Editing a nanobody against the quinol monooxygenase YgiN

The target was the quinol monooxygenase YgiN from Actinomycetota.

Target sequence: MHVMIRSKVGAEHVERSLELLREVYAELDRVRPERLRYASYQLDDKVTFVAFAEMDGPEVLRPLEAFQRYRAALDEFCEDPPELTMLDEVGSYGFR

Starting nanobody, numbered sequentially along the chain: QVQLQESGGGLVQPGGSLRLSCAASGSSRIILHMGWYRQAPGKQRELVAAIGIFGGARYADSVKGRFTISRDNAKNTVYLQMNSLKPEDTAVYYCTAKHDSYSPTYWGQGTQVTVSS

In silico complex, binder last:
């Protein structure tokens, strides 16, 4: 499955969100889950984050403790729940 | 198409508990959002709880602390644990599913919950 995740955090939560995301990527670098691709981007407004995820199912994320802390924090940081969009991959270039 | 099969409704005394279940079938396409709505006689249908495939539960203010939504992604099943039930919780409860945030909502047939002395 390919999913785009769009999250808008309160301005007072931006720095904590970035800190939690850095912990997520440190975890991914250490654990190296085989069937996960994940990329995160911050928009120019600083408060909107867009992520792209490719996985067979959500179970790959369950043991990732830093990811679970980040996901739980979004319940507090976002006024509206993150928007999830199913994607069909058309192609990619220059991504690892 | 997604078909939703609800269970667990019934009659219960105030202060009691019920657990609703809803299984989704009929599609191999992943369901990112599942939830529960309710409609009492003479009222508009309202959101009770929603949960995403990656977690993140949301609740109506009137049920926070009393109701818990959860899901089993492998079974495409959503649950609603309803504790400390009150007469105002009496309604038809509808299971919902969406493939993603922009997809149409699929609805179950509804299950009656009645909280009465």

Nothing was measured in the lab: all structures were computed, and each effect was judged from a prediction model's rating of the interface.

Step 1 changed I to T at position 30 in CDR1, G to N at 56 in CDR2, and Y to R at 102 in CDR3. I30 had rested on target M1, G56 had grazed target R71 and D75, and Y102 had hydrogen-bonded to target E83 and leaned on T85. The set was predicted to be deleterious. R102 formed a salt bridge with E83 and N56 lay against R71, but the smaller, more polar T30 only brushed M1. Binder G55 also lost its backbone hydrogen bond to R71, and these losses may have outweighed the gains.

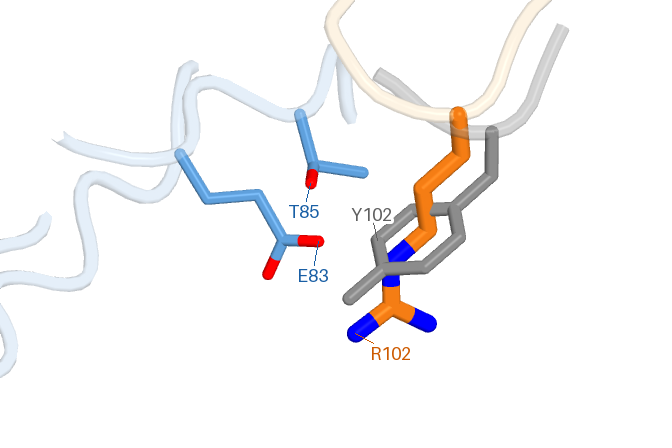
Y to R at 102 near target E83 and T85, with the old side chain gray, the new one orange and target residues blue. Throughout, dashed lines are the polar contacts of just the one model drawn; the description keeps to bonds found in a majority of the models.

Step 2 made I to Y at position 53, F to V at 54, and H to M at 99. I53 had touched target P58, H99 had skimmed target M86, and F54 had sat among target M1, V3, M55, P58, L61 and L84. By the score this was far inferior, and the model could not place the binder reliably. Valine was probably too small for that hydrophobic pocket, though the other edits may have contributed.

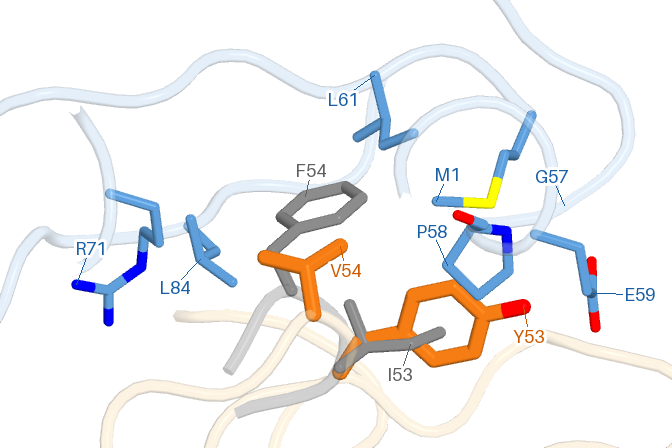
F to V at 54 and I to Y at 53, overlaid on the earlier pose near target M1, P58, L61 and L84.

Step 3 returned to I to T at position 30, next to target M1, and G to N at 56, near target R71 and D75. The pair was predicted to be strongly deleterious, leaving no dependable pose. Only R102 separated this variant from step 1, so the arginine had apparently softened the damage there.

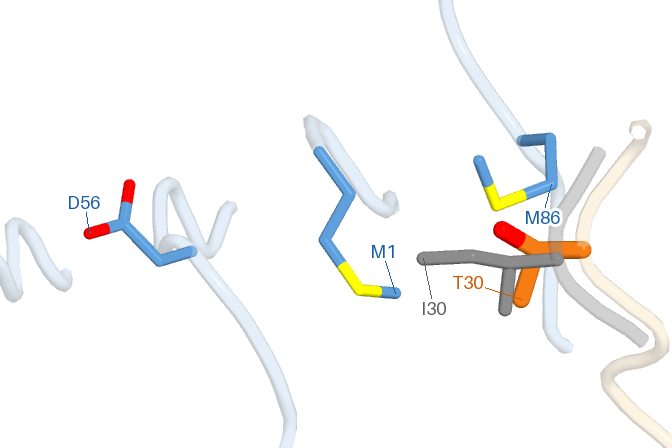
I to T at 30 beside target M1 and M86.

Step 4 tried F to W at position 54, in the hydrophobic pocket, and G to Y at 56, where glycine had hardly reached target R71. The variant scored as inferior to the current lead. W54 contacted target I5 and F67 but gave up M1 and V3, while Y56 lay along target R71 and A72 and hydrogen-bonded to D75. The bulkier indole may have reseated the loop, since binder G55 lost its bond to R71.

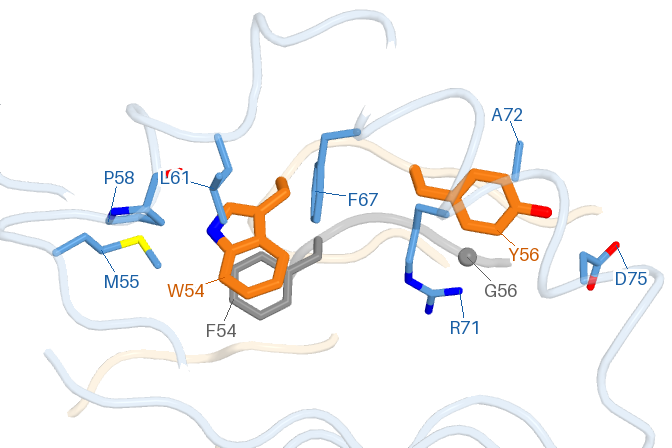
F to W at 54 and G to Y at 56 with target M55, L61, F67, R71 and D75.

Step 5 changed D to L at position 100 and Y to N at 102. D100 had lain against target T85 and M86 and hydrogen-bonded to the M86 backbone, while Y102 had bonded to target E83. The predicted effect was severely deleterious, with no trustworthy placement. A leucine side chain cannot hydrogen-bond, which may have loosened CDR3 from the target strand.

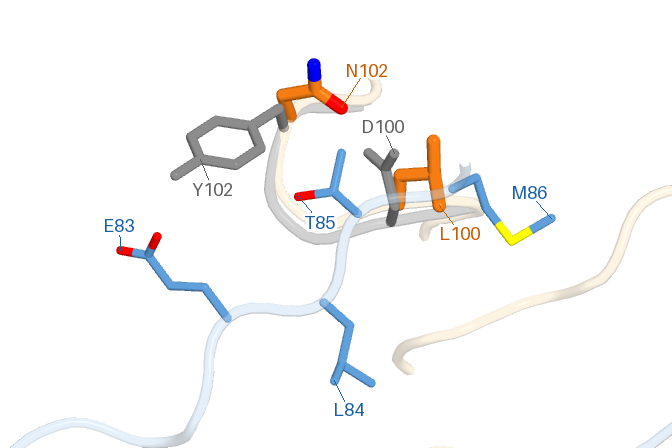
D to L at 100 and Y to N at 102, overlaid on the earlier pose along target E83 to M86.

Step 6 kept both charges with R to K at position 58, which had touched target P81, and D to E at 100, by the target M86 backbone. It came out far inferior by the score, and the pose was uncertain. Charge alone was evidently insufficient, and glutamate's extra carbon may have spoiled the hydrogen-bond geometry.

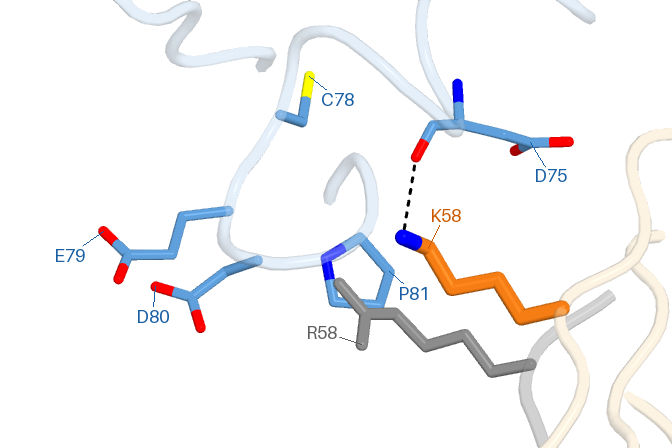
R to K at 58 near target E79, D80 and P81.

Step 7 made three CDR2 edits: F to T at position 54, A to I at 57, and R to N at 58. The old residues had respectively filled the pocket, grazed target D75 and rested on target P81. These were predicted to be highly deleterious, and no convincing complex emerged. A small polar residue in the pocket was a likely contributor.

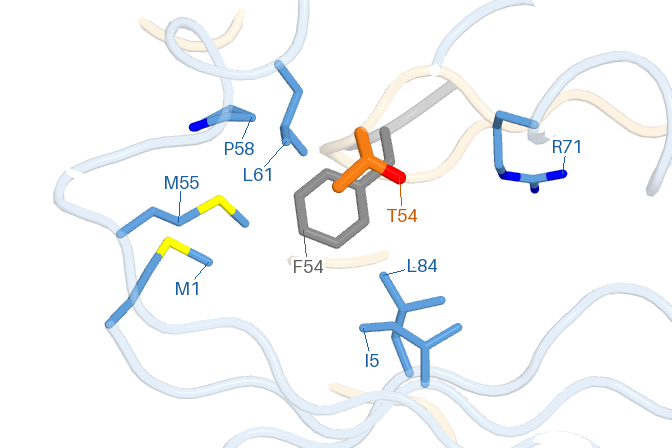
F to T at 54 among target M55, P58, L61 and L84.

Step 8 changed L to A at position 32 and H to K at 33 in CDR1. Both had contacted target L84, and L32 also M86. The result was inferior by the score. A32 kept L84 but lost M86, and K33 only skirted target P81 and P82. Thinner cover over these nonpolar residues plausibly explained the drop.

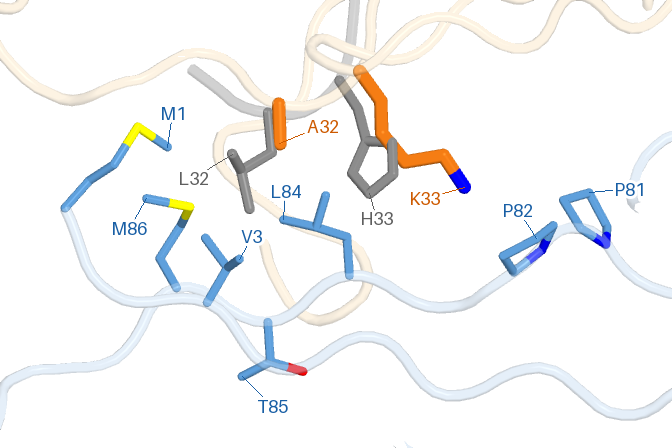
L to A at 32 and H to K at 33 near target P82, L84 and M86.

Step 9 combined I to N at position 30, against target M1, with S to R at 101. S101 had touched target E83 and hydrogen-bonded to the L84 backbone, partly through its own main chain. The prediction was sharply deleterious, with the binder's position unresolved. Asparagine probably suited the methionine poorly, and arginine may have crowded the paired backbones.

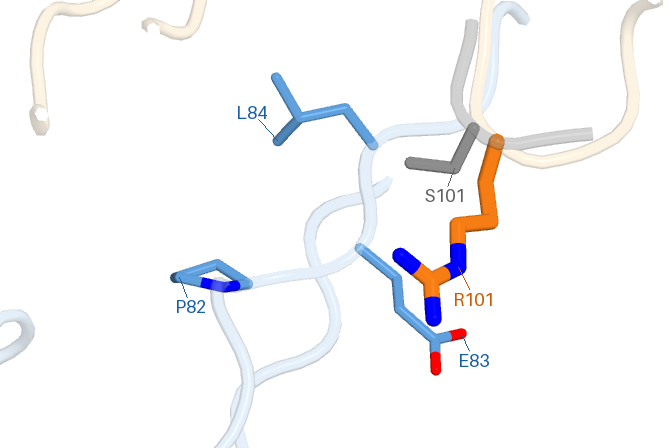
S to R at 101 beside target P82, E83 and L84.

Step 10 brought G to T at position 52, which had made no stable contact, and G to N at 56, near target R71 and D75. The pair was predicted to be beneficial and became the current lead. T52 settled on target L84. N56 touched target R71 and P82 and hydrogen-bonded to D75 and the R71 backbone, while binder F54 and A57 added backbone bonds to the same two residues. N56 had also appeared in two inferior variants, so its value seemed to depend on the accompanying edits.

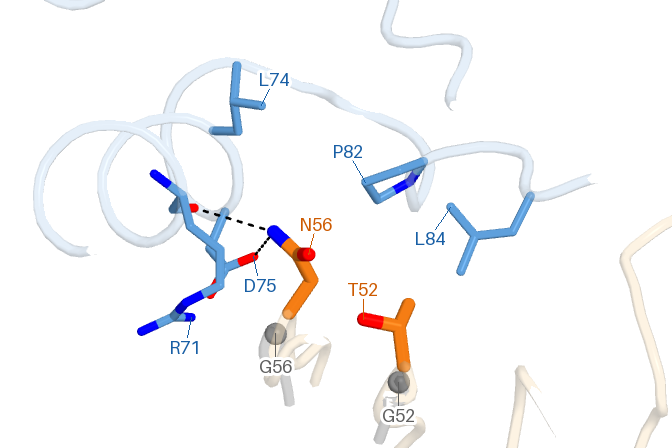
G to T at 52 and G to N at 56 with target R71, D75, P82 and L84.

Step 11 changed F to Y at position 54, in the pocket, and G to V at 55. Both backbones had hydrogen-bonded to target R71. The score put this far below the current lead, and there was no reliable pose. Burying a hydroxyl could have been costly, as could forcing valine into a glycine's backbone shape.

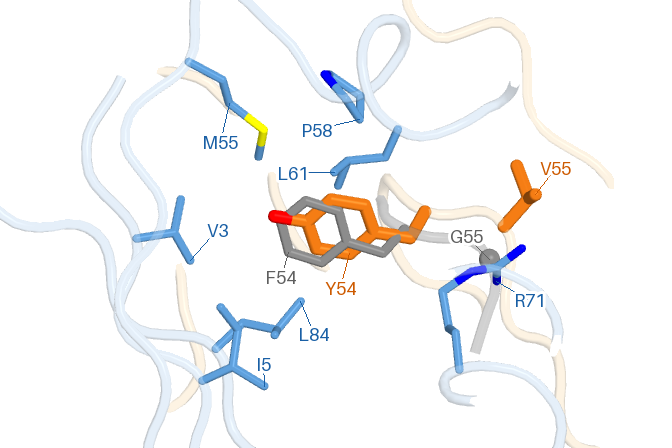
F to Y at 54 and G to V at 55 near target M55, L61 and R71.

Step 12 made N to H at position 56, which had bonded to target R71 and D75, and Y to R at 102, which had bonded to target E83. Superior by the score, it took over as the current lead. H56 hydrogen-bonded to target Q68 and lay on R71, and R102 formed a salt bridge with E83. Binder residues 54, 55 and 57 lost their backbone bonds, so the charge pair may have compensated, consistent with steps 1 and 3.

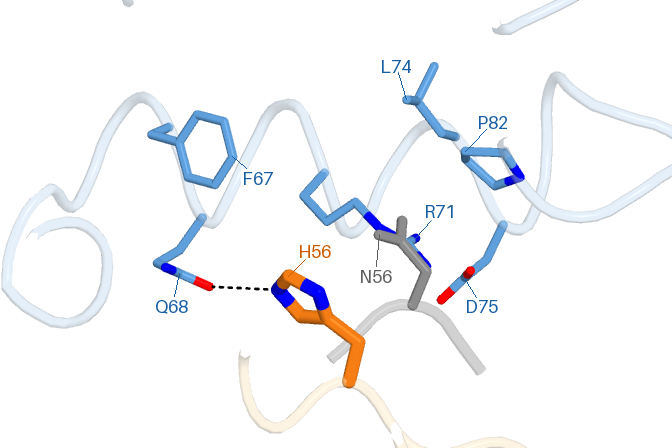
N to H at 56 among target Q68, R71 and D75.

Step 13 changed T to N at position 52, on target L84, and H to I at 56, on target Q68 and R71. The edits were predicted to be heavily deleterious. N52 still touched L84, and I56 met R71 and target P82 but could not bond to Q68. That lost bond and a more polar neighbor for L84 may both have mattered.

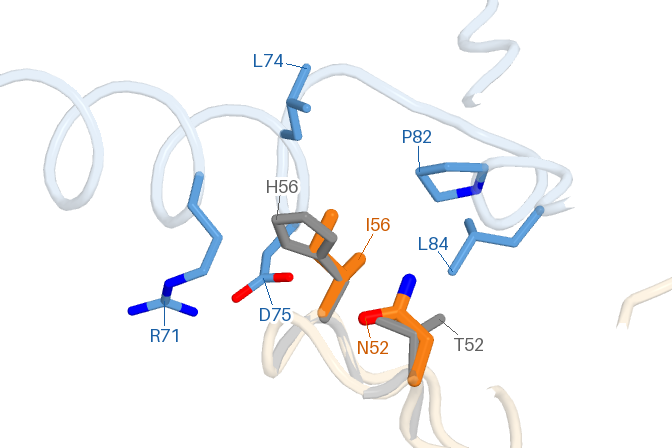
T to N at 52 and H to I at 56 near target R71, P82 and L84, with the earlier binder overlaid on the new pose.

Step 14 introduced R to K at position 58, on target P81, and S to K at 101, against target E83 and L84. This was inferior by the score. K58 reached the target E79 backbone, and K101 formed a salt bridge with E83 while keeping the main-chain pairing with L84. Serine's side-chain bond to L84 was gone, however, and a second cation at E83 probably added little.

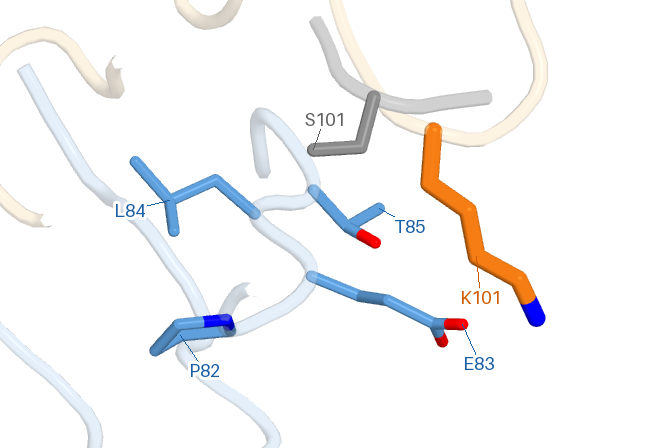
S to K at 101 along target E83, L84 and T85.

Step 15 made F to I at position 54, in the pocket, and H to V at 56, by target Q68 and R71. A large deleterious effect was predicted. The binder shifted, with I54 touching only target L61 and F67, and V56 moving to target L74 and P82. Hydrophobicity without the rings' size and shape apparently did not hold CDR2 in place.

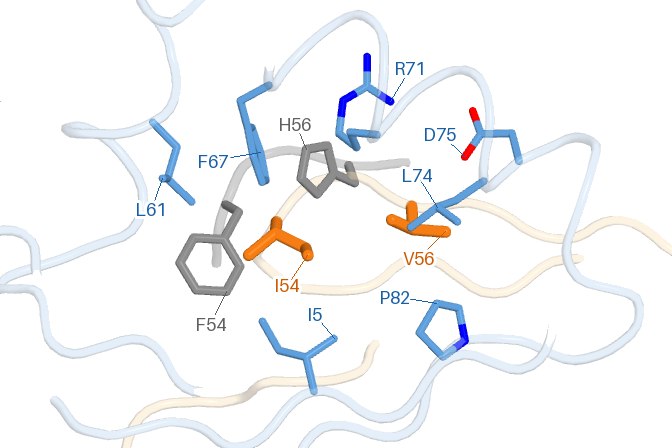
F to I at 54 and H to V at 56 near target L61, F67, L74 and P82.

Step 16 changed F to H at position 54, in the pocket, and D to G at 100, on target T85 and M86. The variant was much inferior by the score and could not be positioned with confidence. A polar ring in the pocket and a missing side chain in CDR3 probably weakened both ends of the interface.

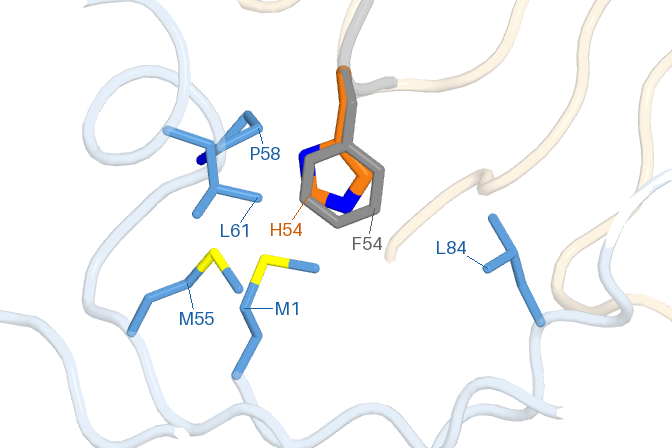
F to H at 54, overlaid on the earlier pose among target M55, P58, L61 and L84.

Step 17 made H to Y at position 33, on target L84, H to F at 56, on target Q68 and R71, and S to G at 103, which had no lasting contact. The set was predicted to be neutral and was not kept. Y33 hydrogen-bonded to the target P82 and L84 backbones, F56 traded the Q68 bond for contact with target L74 and P82, and G103 stayed clear. Gains and losses seemed to cancel.

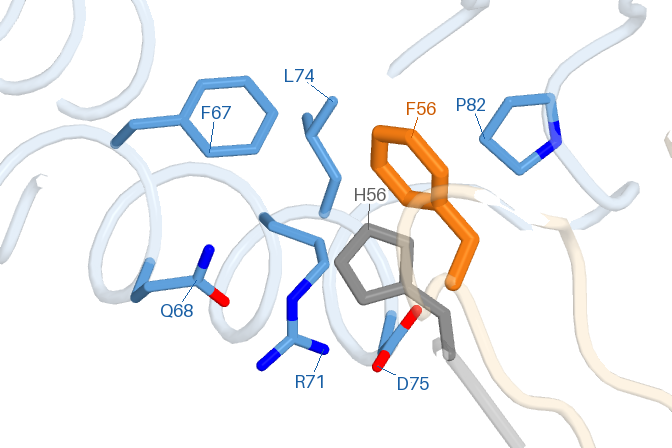
H to F at 56 with target Q68, R71, L74 and P82.

Step 18 changed I to Y at position 30, on target M1 and M86, H to L at 33, on target L84, and H to Y at 56, on target Q68 and R71. The trio was predicted to be beneficial and was carried forward. Y30 kept both methionine contacts, L33 only grazed L84, and binder L32 gained target V3. Y56 lay on Q68 and R71 and hydrogen-bonded to Q68. Broader aromatic surfaces may have helped, though no edit was isolated. Y56 also cast more suspicion on W54 in step 4.

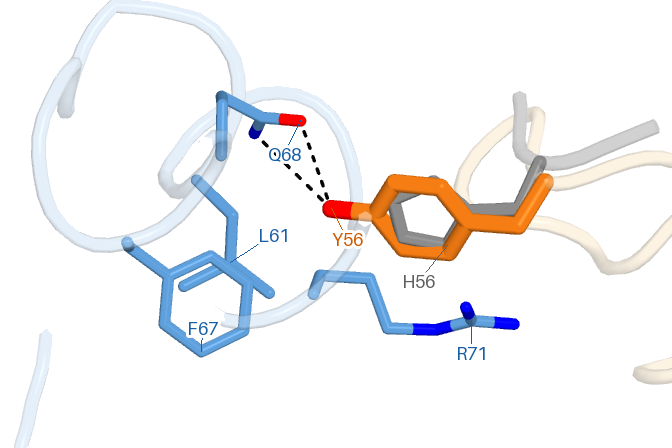
H to Y at 56 beside target F67, Q68 and R71.

That design was the best overall, far superior to the start by the score and with a confidently modelled interface. It carried Y30, L33, T52, Y56 and R102.

Final sequence: QVQLQESGGGLVQPGGSLRLSCAASGSSRYILLMGWYRQAPGKQRELVAAITIFGYARYADSVKGRFTISRDNAKNTVYLQMNSLKPEDTAVYYCTAKHDSRSPTYWGQGTQVTVSS

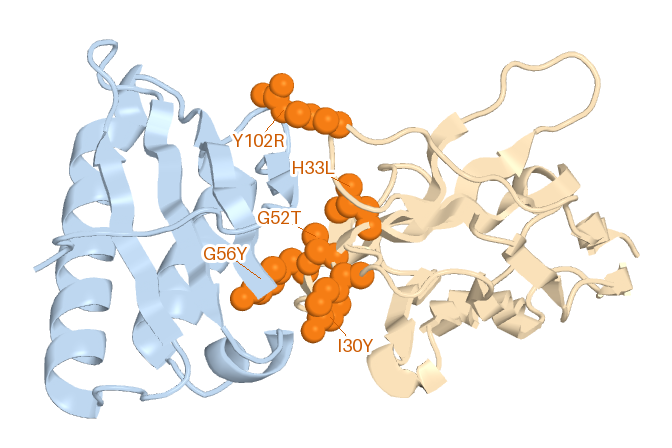
The final complex, with the target pale blue, the binder pale orange and side chains that differ from the start as orange spheres.

For this target, the predictions favored phenylalanine at binder position 54, in the pocket of target M55, P58, L61 and L84. Every variant replacing it fared worse, although each carried other edits. Around it they favored large hydrophobic side chains at 30 and 32 over target M1, V3 and M86, and threonine at 52 against L84. Position 56 did best with a ring able to lie on target R71 and hydrogen-bond to Q68. In CDR3, they favored D100 and S101 bonding to the target backbone at M86 and L84, with R102 paired to target E83. The choices to avoid, all judged in combination, were small polar residues at 30, branched aliphatics at 56, long cations at 101, and replacements for R58 or D100.